# Shaping a minibinder for a Flavobacteriales metallophosphoesterase

Target metallophosphoesterase: MSRTLVIGDIHGGFRGLQQVLERAEVTPNDKLIFLGDYVDGWSESFQVIQSLIDLSEKQDCIFIKGNHDVWCEDWLARGEGPGVWLSNGGKSTVDSYENYSPEELEIHLEFFQ

Starting binder, 63 residues: MSEIERLSRAAREAMAGTGSALALIREATRRLRAAGFRVRLLAEVYLDPGDPDQAIYILEVRQ

A model of the two together, with the target as the first chain:
């Protein structure tokens, strides 16, 4: 049965995102609208973005950008982040990318574009 | 305006709110209902049991 689901307030919480999708019993037939602010706060921002990319390949997804996502996109594109971003959770996002390749970062930049 | 555009606009307006997880969920629900949708909270997960102000949530939305 097809449903339309709105998901919010992820802020780098990959394990929580997995849990909430499981609790809602999300299937590939569901239409998913993500409200933005995928990054910043919790320590798993890279994993969040990667999981959203993977999900978008399997089912109908709409991704809205919030301010945190715009700041992250700017950082992925140019290596620059405003101090307000870094002090409001952006540092955790930068740290979450520490061990990943430039190719993986480029793929994530394309997700935001 | 398509259903997807209406949902996207209402959802963007809902993200203008700040506060506790409950307040954010209530604001998102109110904004989506104001945009003409039927909405119920389907699931939520609190990331830190000691911080009830931060939760990931899913709303079921119908026309």
């Amino acid at each position: 049965m097809s449903r339309t689901l709105v998901i919010g307030d992820i802020h780098g919480g990959f394990r929580g995102l997995q849990q909430v999708l499981e609790r809602a019993e999300v299937t590939p037939n569901d239409k998913l609208i993500f409200l933005g602010d995928y990054v910043d706060g919790w320590s798993e921002s890279f994993q969040v973005i990667q999981s959203l990319i993977d999900l978008s390949e399997k089912q109908d997804c709409i991704f809205i950008k919030g301010n945190h996502d715009v700041w992250c996109e700017d950082w992925l594109a140019r290596g620059e982040g405003p101090g307000v971003w870094l002090s409001n959770g952006g540092k955790s996002t930068v740290d979450s990318y520490e061990n990943y390749s430039p190719e993986e970062l480029e793929i994530h930049l394309e997700f935001f574009q | 305006m398509s259903e997807i555009e209406r949902l996207s606009r209402a959802a963007r307006e809902a993200m203008a709110g700040t506060g506790s997880a409950l307040a954010l969920i209530r604001e998102a629900t109110r904004r989506l209902r104001a945009a003409g949708f039927r909405v119920r909270l389907l699931a939520e997960v609190y990331l830190d049991p000691g911080d009830p102000d931060q939760a990931i949530y899913i709303l079921e939305v119908r026309q």

The site combines the target's strand R3–I7, loop G8–I10 and helix G16–A24 with nearby I33, L35, W42 and I62. The binder's second strand pairs with that target strand, flanked by the binder's first strand and first helix. Everything said here about structures and binding comes from computation, not measurement.

Each mutant is made from, and compared with, the working design, the best so far. Residues are the binder's unless marked as the target's.

## 1. A28L and Q54H

Problem: A28, in the second helix, makes no lasting target contact; loop residue Q54 hydrogen-bonds to target W42. Would I regret ordering A28L with Q54H?

Solution: No, predicted binding improves, and this becomes the working design. L28 grazes target L35, H54 loses the hydrogen bond, and E3 gains a salt bridge to target K31. Leucine may firm up the nonpolar packing, but neither replacement is tested alone.

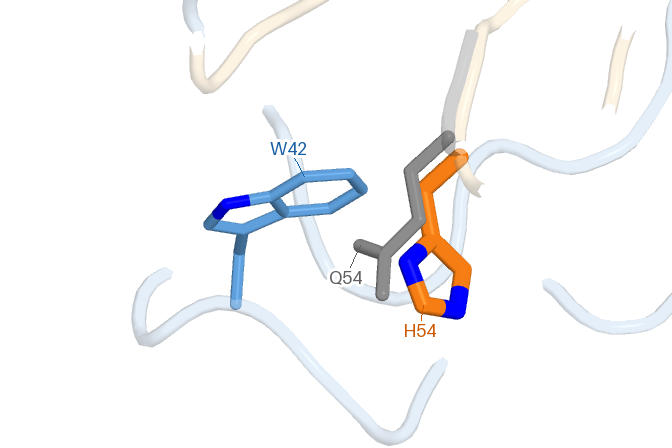
Q54H near target W42, with the old side chain gray, the new one orange and target residues blue. Here and below, any dashes link polar atoms that lie close in one sampled model; some don't hold up in repeat predictions, and the text doesn't count them.

## 2. A11H, E44N and E60H

Problem: First-helix A11 touches target L35. On the strands, E44 makes a backbone hydrogen bond to target R23, and E60 rests against target R3 and L5. What's the likely effect of A11H, E44N and E60H?

Solution: Likely a gain in binding, so all three carry forward. N44 and H60 keep the old contacts. H11 adds hydrogen bonds to target D9 and the target L35 backbone, and Y57 also bonds to target D9. These polar links may explain the gain.

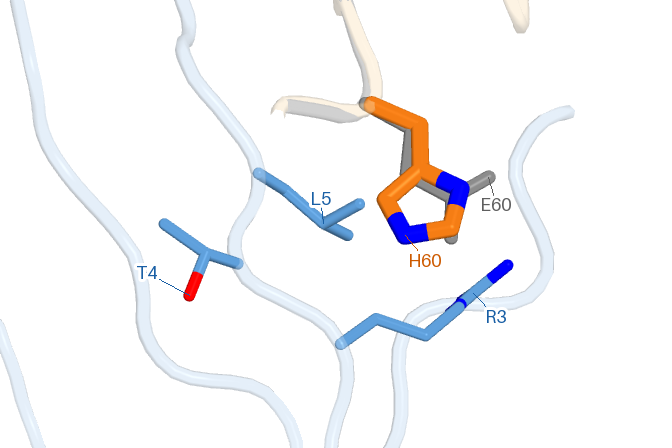
E60H beside target R3, T4 and L5.

## 3. L47I and V61Y

Problem: Loop residue L47 touches target G16 and W42; second-strand V61 pairs with target T4 and touches target V6. If L47I and V61Y were the only differences, would binding remain the same?

Solution: Yes, about the same in the prediction, so the working design stands. I47 keeps only target W42, while Y61 adds contact with target T4. The strand pairing survives, perhaps explaining the tolerance.

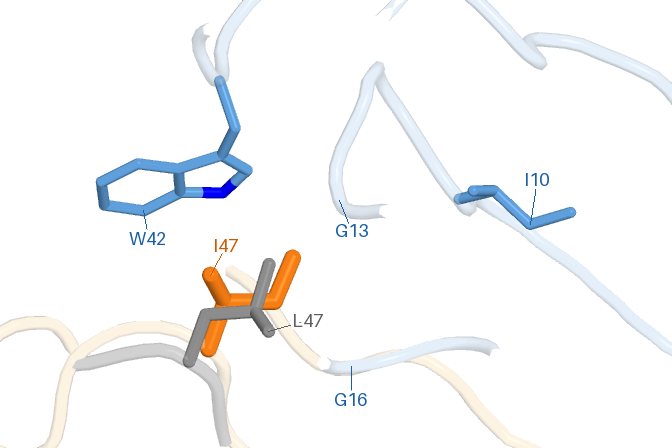
L47I among target I10, G13, G16 and W42.

## 4. H11A and H60E

Problem: H11 hydrogen-bonds to target D9 and L35, and H60 lies against target R3 and L5. Could you advise whether H11A with H60E weakens or strengthens the grip?

Solution: It weakens the predicted grip, and is dropped. E60 keeps the same neighbours, but A11 cannot make histidine's hydrogen bonds, and Y57's bond to target D9 disappears too. That lost network is the likelier cause.

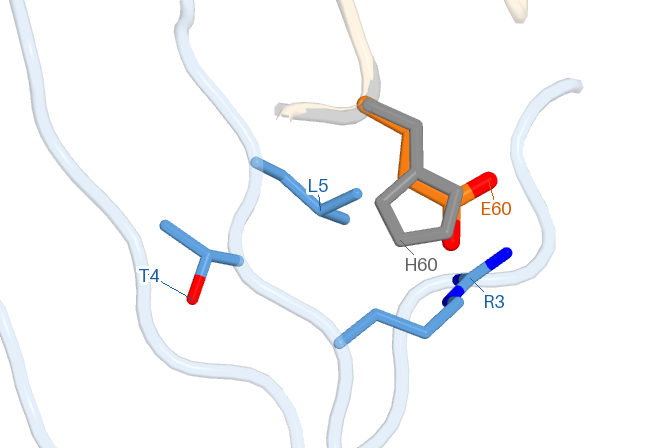
H60E beside target R3, T4 and L5.

## 5. L47F, Y57W and I58R

Problem: L47 touches target G16 and W42. On the second strand, Y57 bonds to target G8 and D9, and I58 nestles among target L5, I7, V20, L21 and A24. Would I regret ordering L47F, Y57W and I58R?

Solution: Probably; predicted binding is far worse, and the mutant cannot be placed reliably on the target. A charged arginine in a nonpolar pocket is a plausible culprit, though the enlarged aromatic positions may contribute.

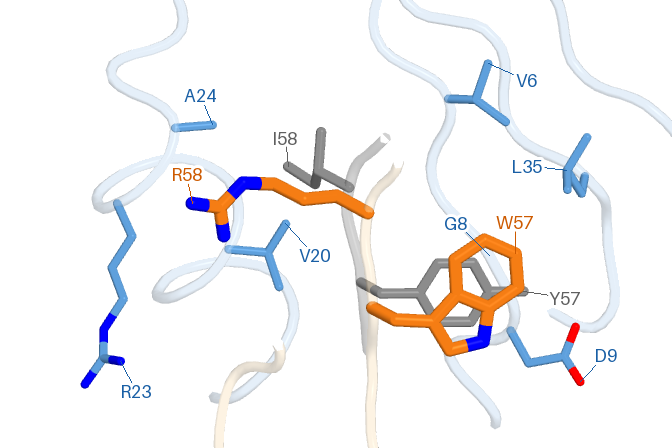
I58R and Y57W with target V6, G8, D9, V20, R23, A24 and L35.

## 6. E3W, L7W and M15H

Problem: Along the first helix, E3 grazes target K31, L7 meets target V6 and I33, and M15 brushes target D9 and D37. What should I expect from E3W, L7W and M15H?

Solution: Likely a loss in binding. W3 reaches target I33, W7 keeps leucine's partners, and H15 hydrogen-bonds to target D9. These contacts don't explain the loss; the tryptophans may be too bulky.

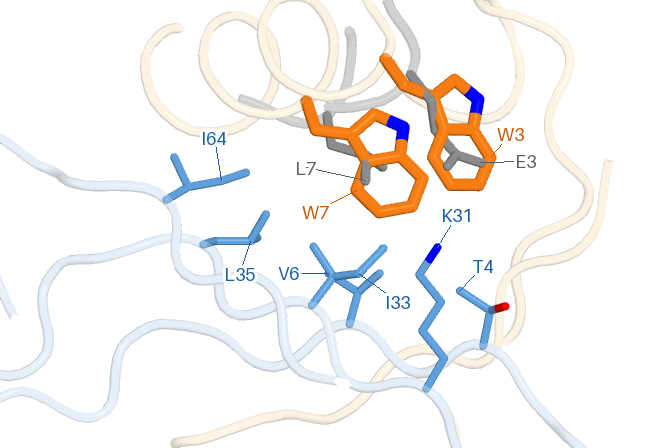
L7W and E3W near target T4, V6, K31, I33, L35 and I64.

## 7. I4H and L47I

Problem: First-helix I4 sits against target I33, I62 and I64, and L47 against target G16 and W42. With only I4H and L47I, would binding hold steady?

Solution: No, it is predicted to decrease. H4 merely skims target I64, and I47 keeps only target W42. Since mutant 3 tolerates L47I, suspicion falls on polar histidine, a poor match for an isoleucine patch.

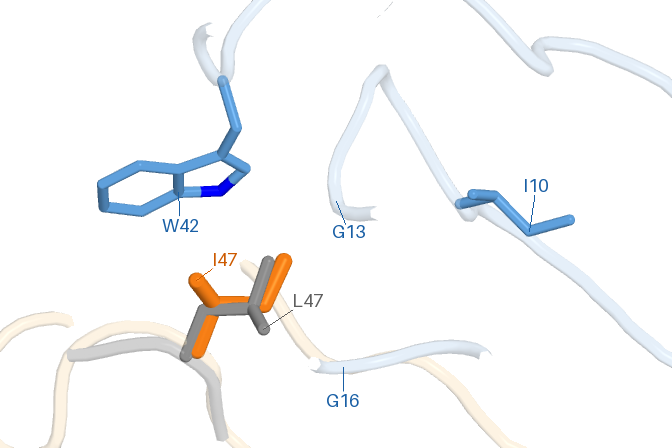
L47I with target I10, G13, G16 and W42.

## 8. E13A and N44E

Problem: First-helix E13 has no regular target partner, and N44 makes a backbone hydrogen bond to target R23. Do E13A and N44E weaken or strengthen the grip?

Solution: Neither; the modelled grip is essentially unchanged, and the working design stays. A13 also stays clear of the target, and E44 keeps the bond, which presumably needs no particular side chain.

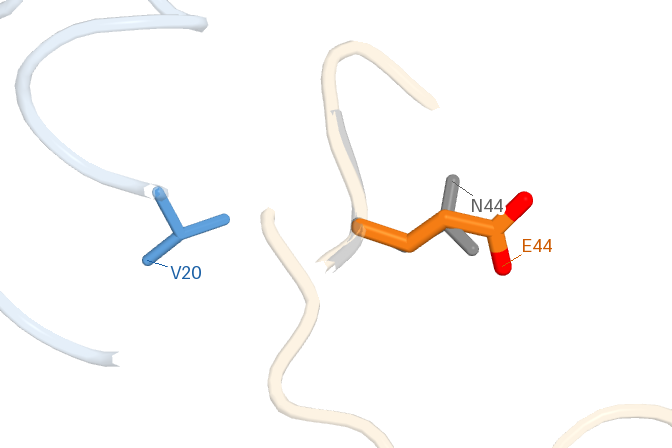
N44E near target V20.

## 9. N44E and H60E

Problem: N44 bonds to target R23 through the backbone, and H60 touches target R3 and L5. Would I regret ordering N44E with H60E?

Solution: Not really; predicted binding is about the same, and neither is adopted. Both glutamates keep those contacts. This mutant differs from the first only by A11H, which points to H11 as the source of mutant 2's gain.

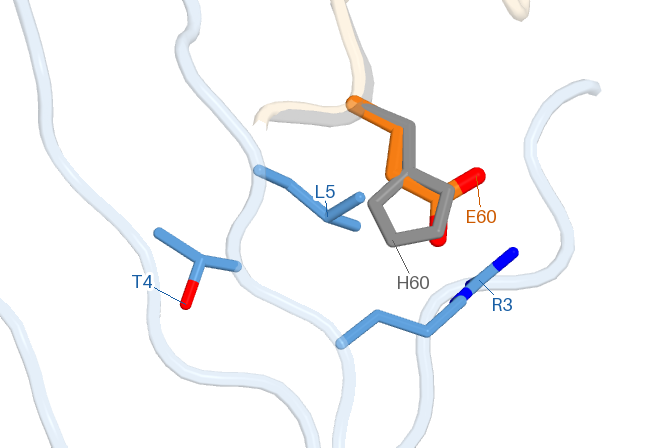
H60E next to target R3, T4 and L5.

## 10. H11N and I58T

Problem: H11 bonds to target D9 and L35, and I58 fills the pocket between the target's strand and helix. What's the likely effect of H11N with I58T?

Solution: Likely a loss in binding. N11 only touches target L35, and Y57's bond to target D9 goes. T58 keeps target L5 and A24 but loses target I7, V20 and L21. Both side chains are probably too short, and threonine too polar.

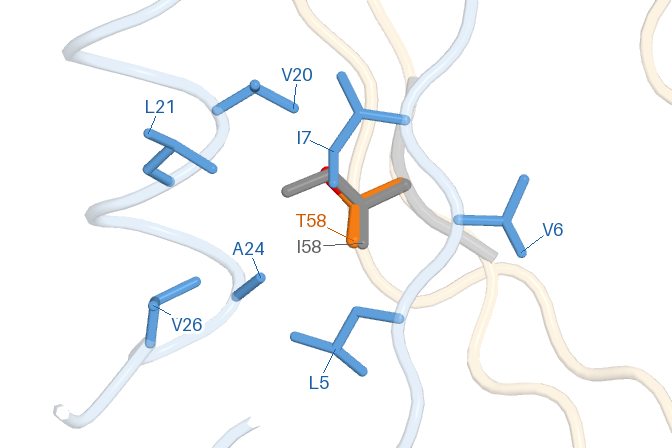
I58T among target L5, V6, I7, V20, L21, A24 and V26.

## 11. L42F and L47I

Problem: First-strand L42 touches target A24, and L47 touches target G16 and W42. If L42F and L47I were the only differences, would binding remain the same?

Solution: No, computed binding falls. I47 again keeps just target W42. F42 adds target R3, but neighbouring A43 loses target R23 and A24, suggesting that the larger ring pushes this strand off the target helix.

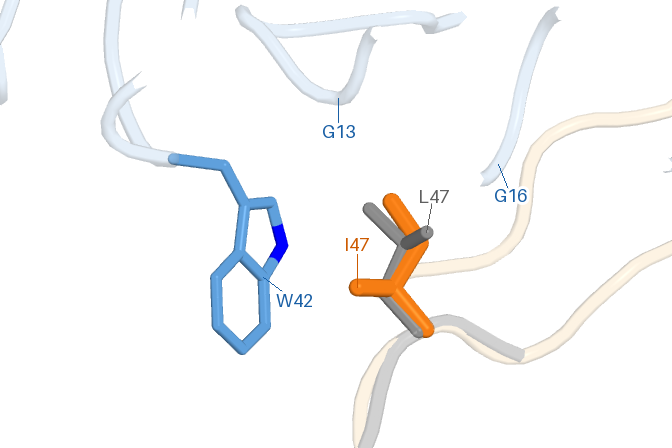
L47I near target G13, G16 and W42.

## 12. R12L, H54R and Y57I

Problem: First-helix R12 has no settled target contact, H54 brushes target W42, and Y57 pairs with target G8 while touching and hydrogen-bonding to target D9. Do R12L, H54R and Y57I loosen or tighten the grip?

Solution: They loosen the predicted grip greatly. L12 stays unengaged, R54 leans on target W42, and I57 retains only the backbone pairing. Losing tyrosine's ring and hydroxyl probably matters, though it is not isolated.

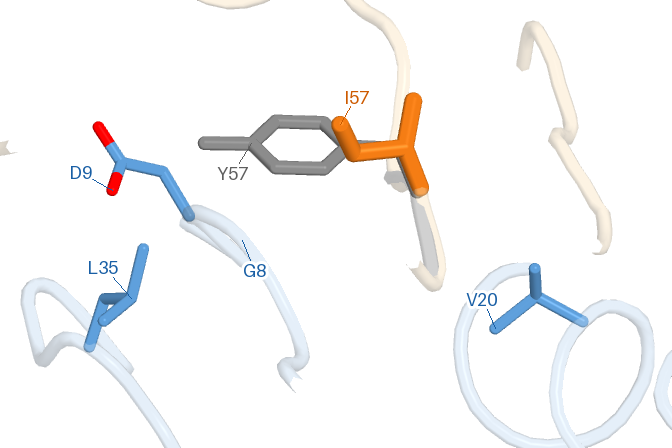
Y57I with target G8, D9, V20 and L35.

## 13. L28S and A43G

Problem: L28 lightly touches target L35, and first-strand A43 fits against target R23 and A24. Would I regret ordering L28S with A43G?

Solution: Probably; predicted binding is far worse. Neither new residue holds the target, and both H11 and Y57 lose their bonds to target D9. Flexible glycine and small, polar serine may unsettle the fold that positions them.

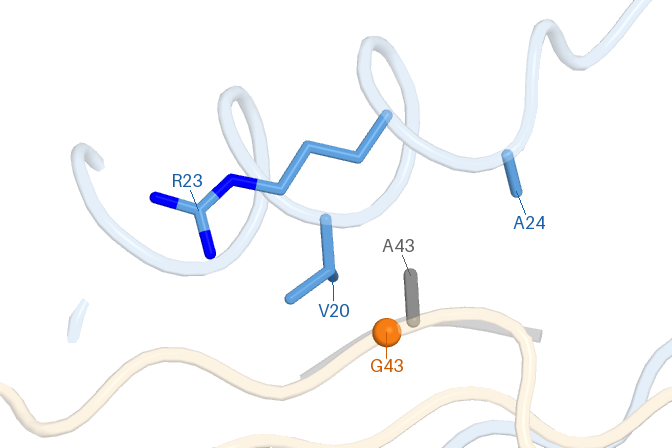
A43G beside target V20, R23 and A24.

## 14. H11W, L47N and L59W

Problem: H11 bonds to target D9 and L35, L47 touches target G16 and W42, and second-strand L59 pairs with target V6. What's the likely effect of H11W, L47N and L59W?

Solution: Likely a large loss in binding. N47 bonds to the target G16 backbone, and W59 keeps the pairing. W11 touches target G8, D9 and L35 without hydrogen bonding, and Y57's bond to target D9 vanishes. Added bulk apparently cannot substitute for those bonds.

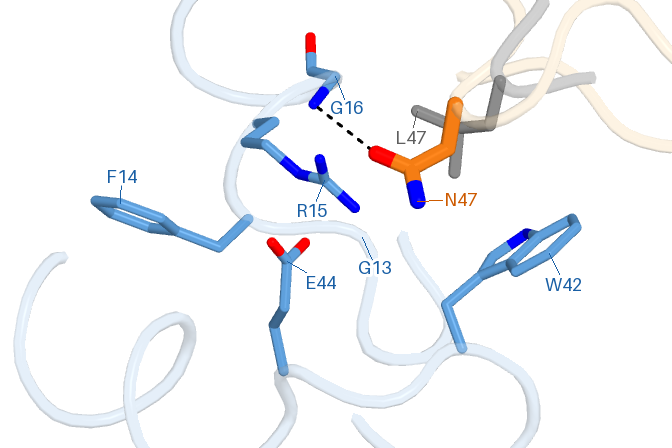
L47N among target G13, F14, R15, G16, W42 and E44.

## 15. H11A, N44Q and L59I

Problem: H11 bonds to target D9 and L35, while N44 and L59 make backbone bonds to target R23 and V6, respectively. Would binding stay the same with H11A, N44Q and L59I?

Solution: No, it is expected to decrease. Q44 and I59 preserve their bonds, but A11 only touches target L35, and Y57 releases its bond to target D9. As in mutant 4, removing histidine is the likely cause.

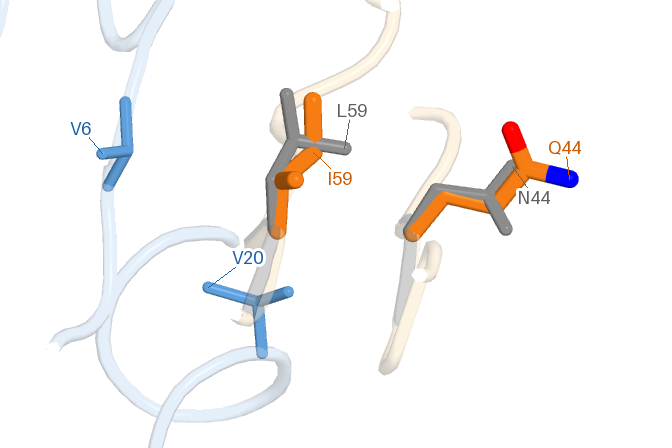
L59I and N44Q near target V6 and V20.

## 16. I58L and L59N

Problem: I58 occupies the nonpolar pocket, and L59 pairs with target V6. Could you advise whether I58L with L59N weakens or strengthens the grip?

Solution: It sharply weakens the predicted grip, leaving no trustworthy bound arrangement to inspect. Leucine and asparagine each favor strands less than the residues they replace, so the central pairing may fail.

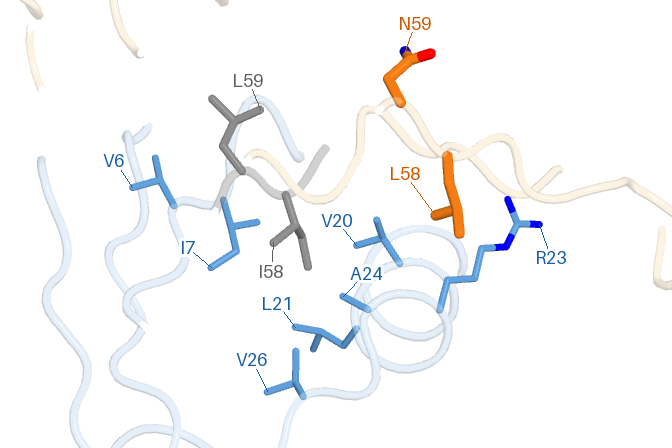
I58L and L59N, laid onto the earlier design's pose, with target V6, I7, V20, L21, R23, A24 and V26.

## 17. I56L and Y57H

Problem: Second-strand I56 contacts target I10, G13, G16, L17 and V20; Y57 bonds to target G8 and D9. Would I regret ordering I56L with Y57H?

Solution: Probably; modelled binding is far worse. L56 loses target G13 and G16, and H57 keeps only the backbone pairing. Leucine's different branching and histidine's shorter reach may both spoil the fit.

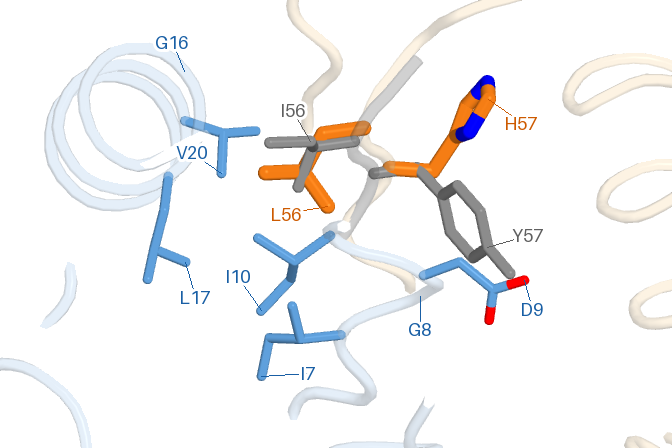
I56L and Y57H among target I7, G8, D9, I10, G16, L17 and V20.

## 18. L7I and S8V

Problem: In the first helix, L7 touches target V6 and I33, and S8 touches target I64. What's the likely effect of L7I with S8V?

Solution: Likely a gain in binding, and both are kept. I7 loses contact, but V8 meets target I33, L35 and I64. I4 leaves the isoleucine patch, E5 and R9 reach it, and R12 forms a salt bridge with target D9. The helix seems to resettle, probably because valine suits this nonpolar surface better than serine.

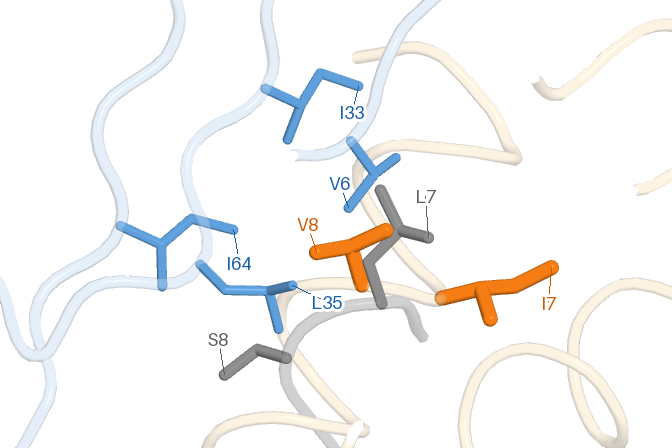
S8V and L7I with target V6, I33, L35 and I64.

## The resulting design

The best design overall is mutant 18: MSEIERIVRAHREAMAGTGSALALIRELTRRLRAAGFRVRLLANVYLDPGDPDHAIYILHVRQ

It carries L7I, S8V, A11H, A28L, E44N, Q54H and E60H. Its predicted binding is far better than the starting binder's, and the interface is modelled with confidence.

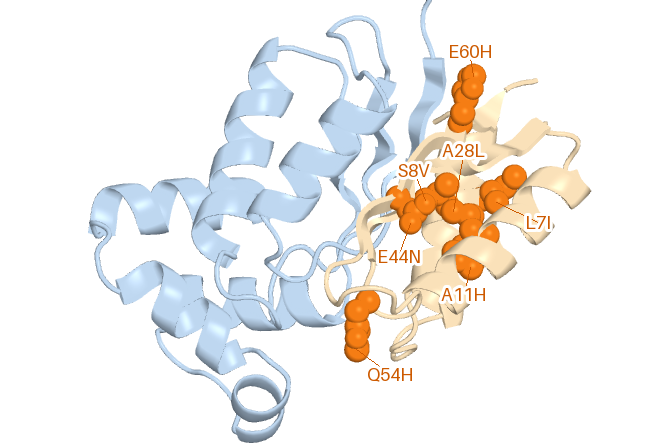
The whole final complex, target pale blue and binder pale orange, with side chains that differ from the start as orange spheres.

## What this target wants

The predictions favor an intact strand whose positions 57, 59 and 61 pair with target G8, V6 and T4. They favor isoleucines at 56 and 58 against the target's nonpolar helix face, tyrosine at 57, and compact nonpolar residues at 42 and 43. The first helix does best with hydrophobic side chains, such as V8, on the patch around target I33, L35 and I64.

Target D9 appears to want a polar partner. H11 and Y57 supply this through most of the series; in the final model, R12 takes over, forming salt bridges to target D9 and D37 and bonding to the target L35 backbone.

Positions 13, 44, 60 and 61 tolerate the replacements tried. The predictions argue against polar or charged residues at 58, glycine at 43 and tryptophans in the first helix, though each was tested only alongside other replacements.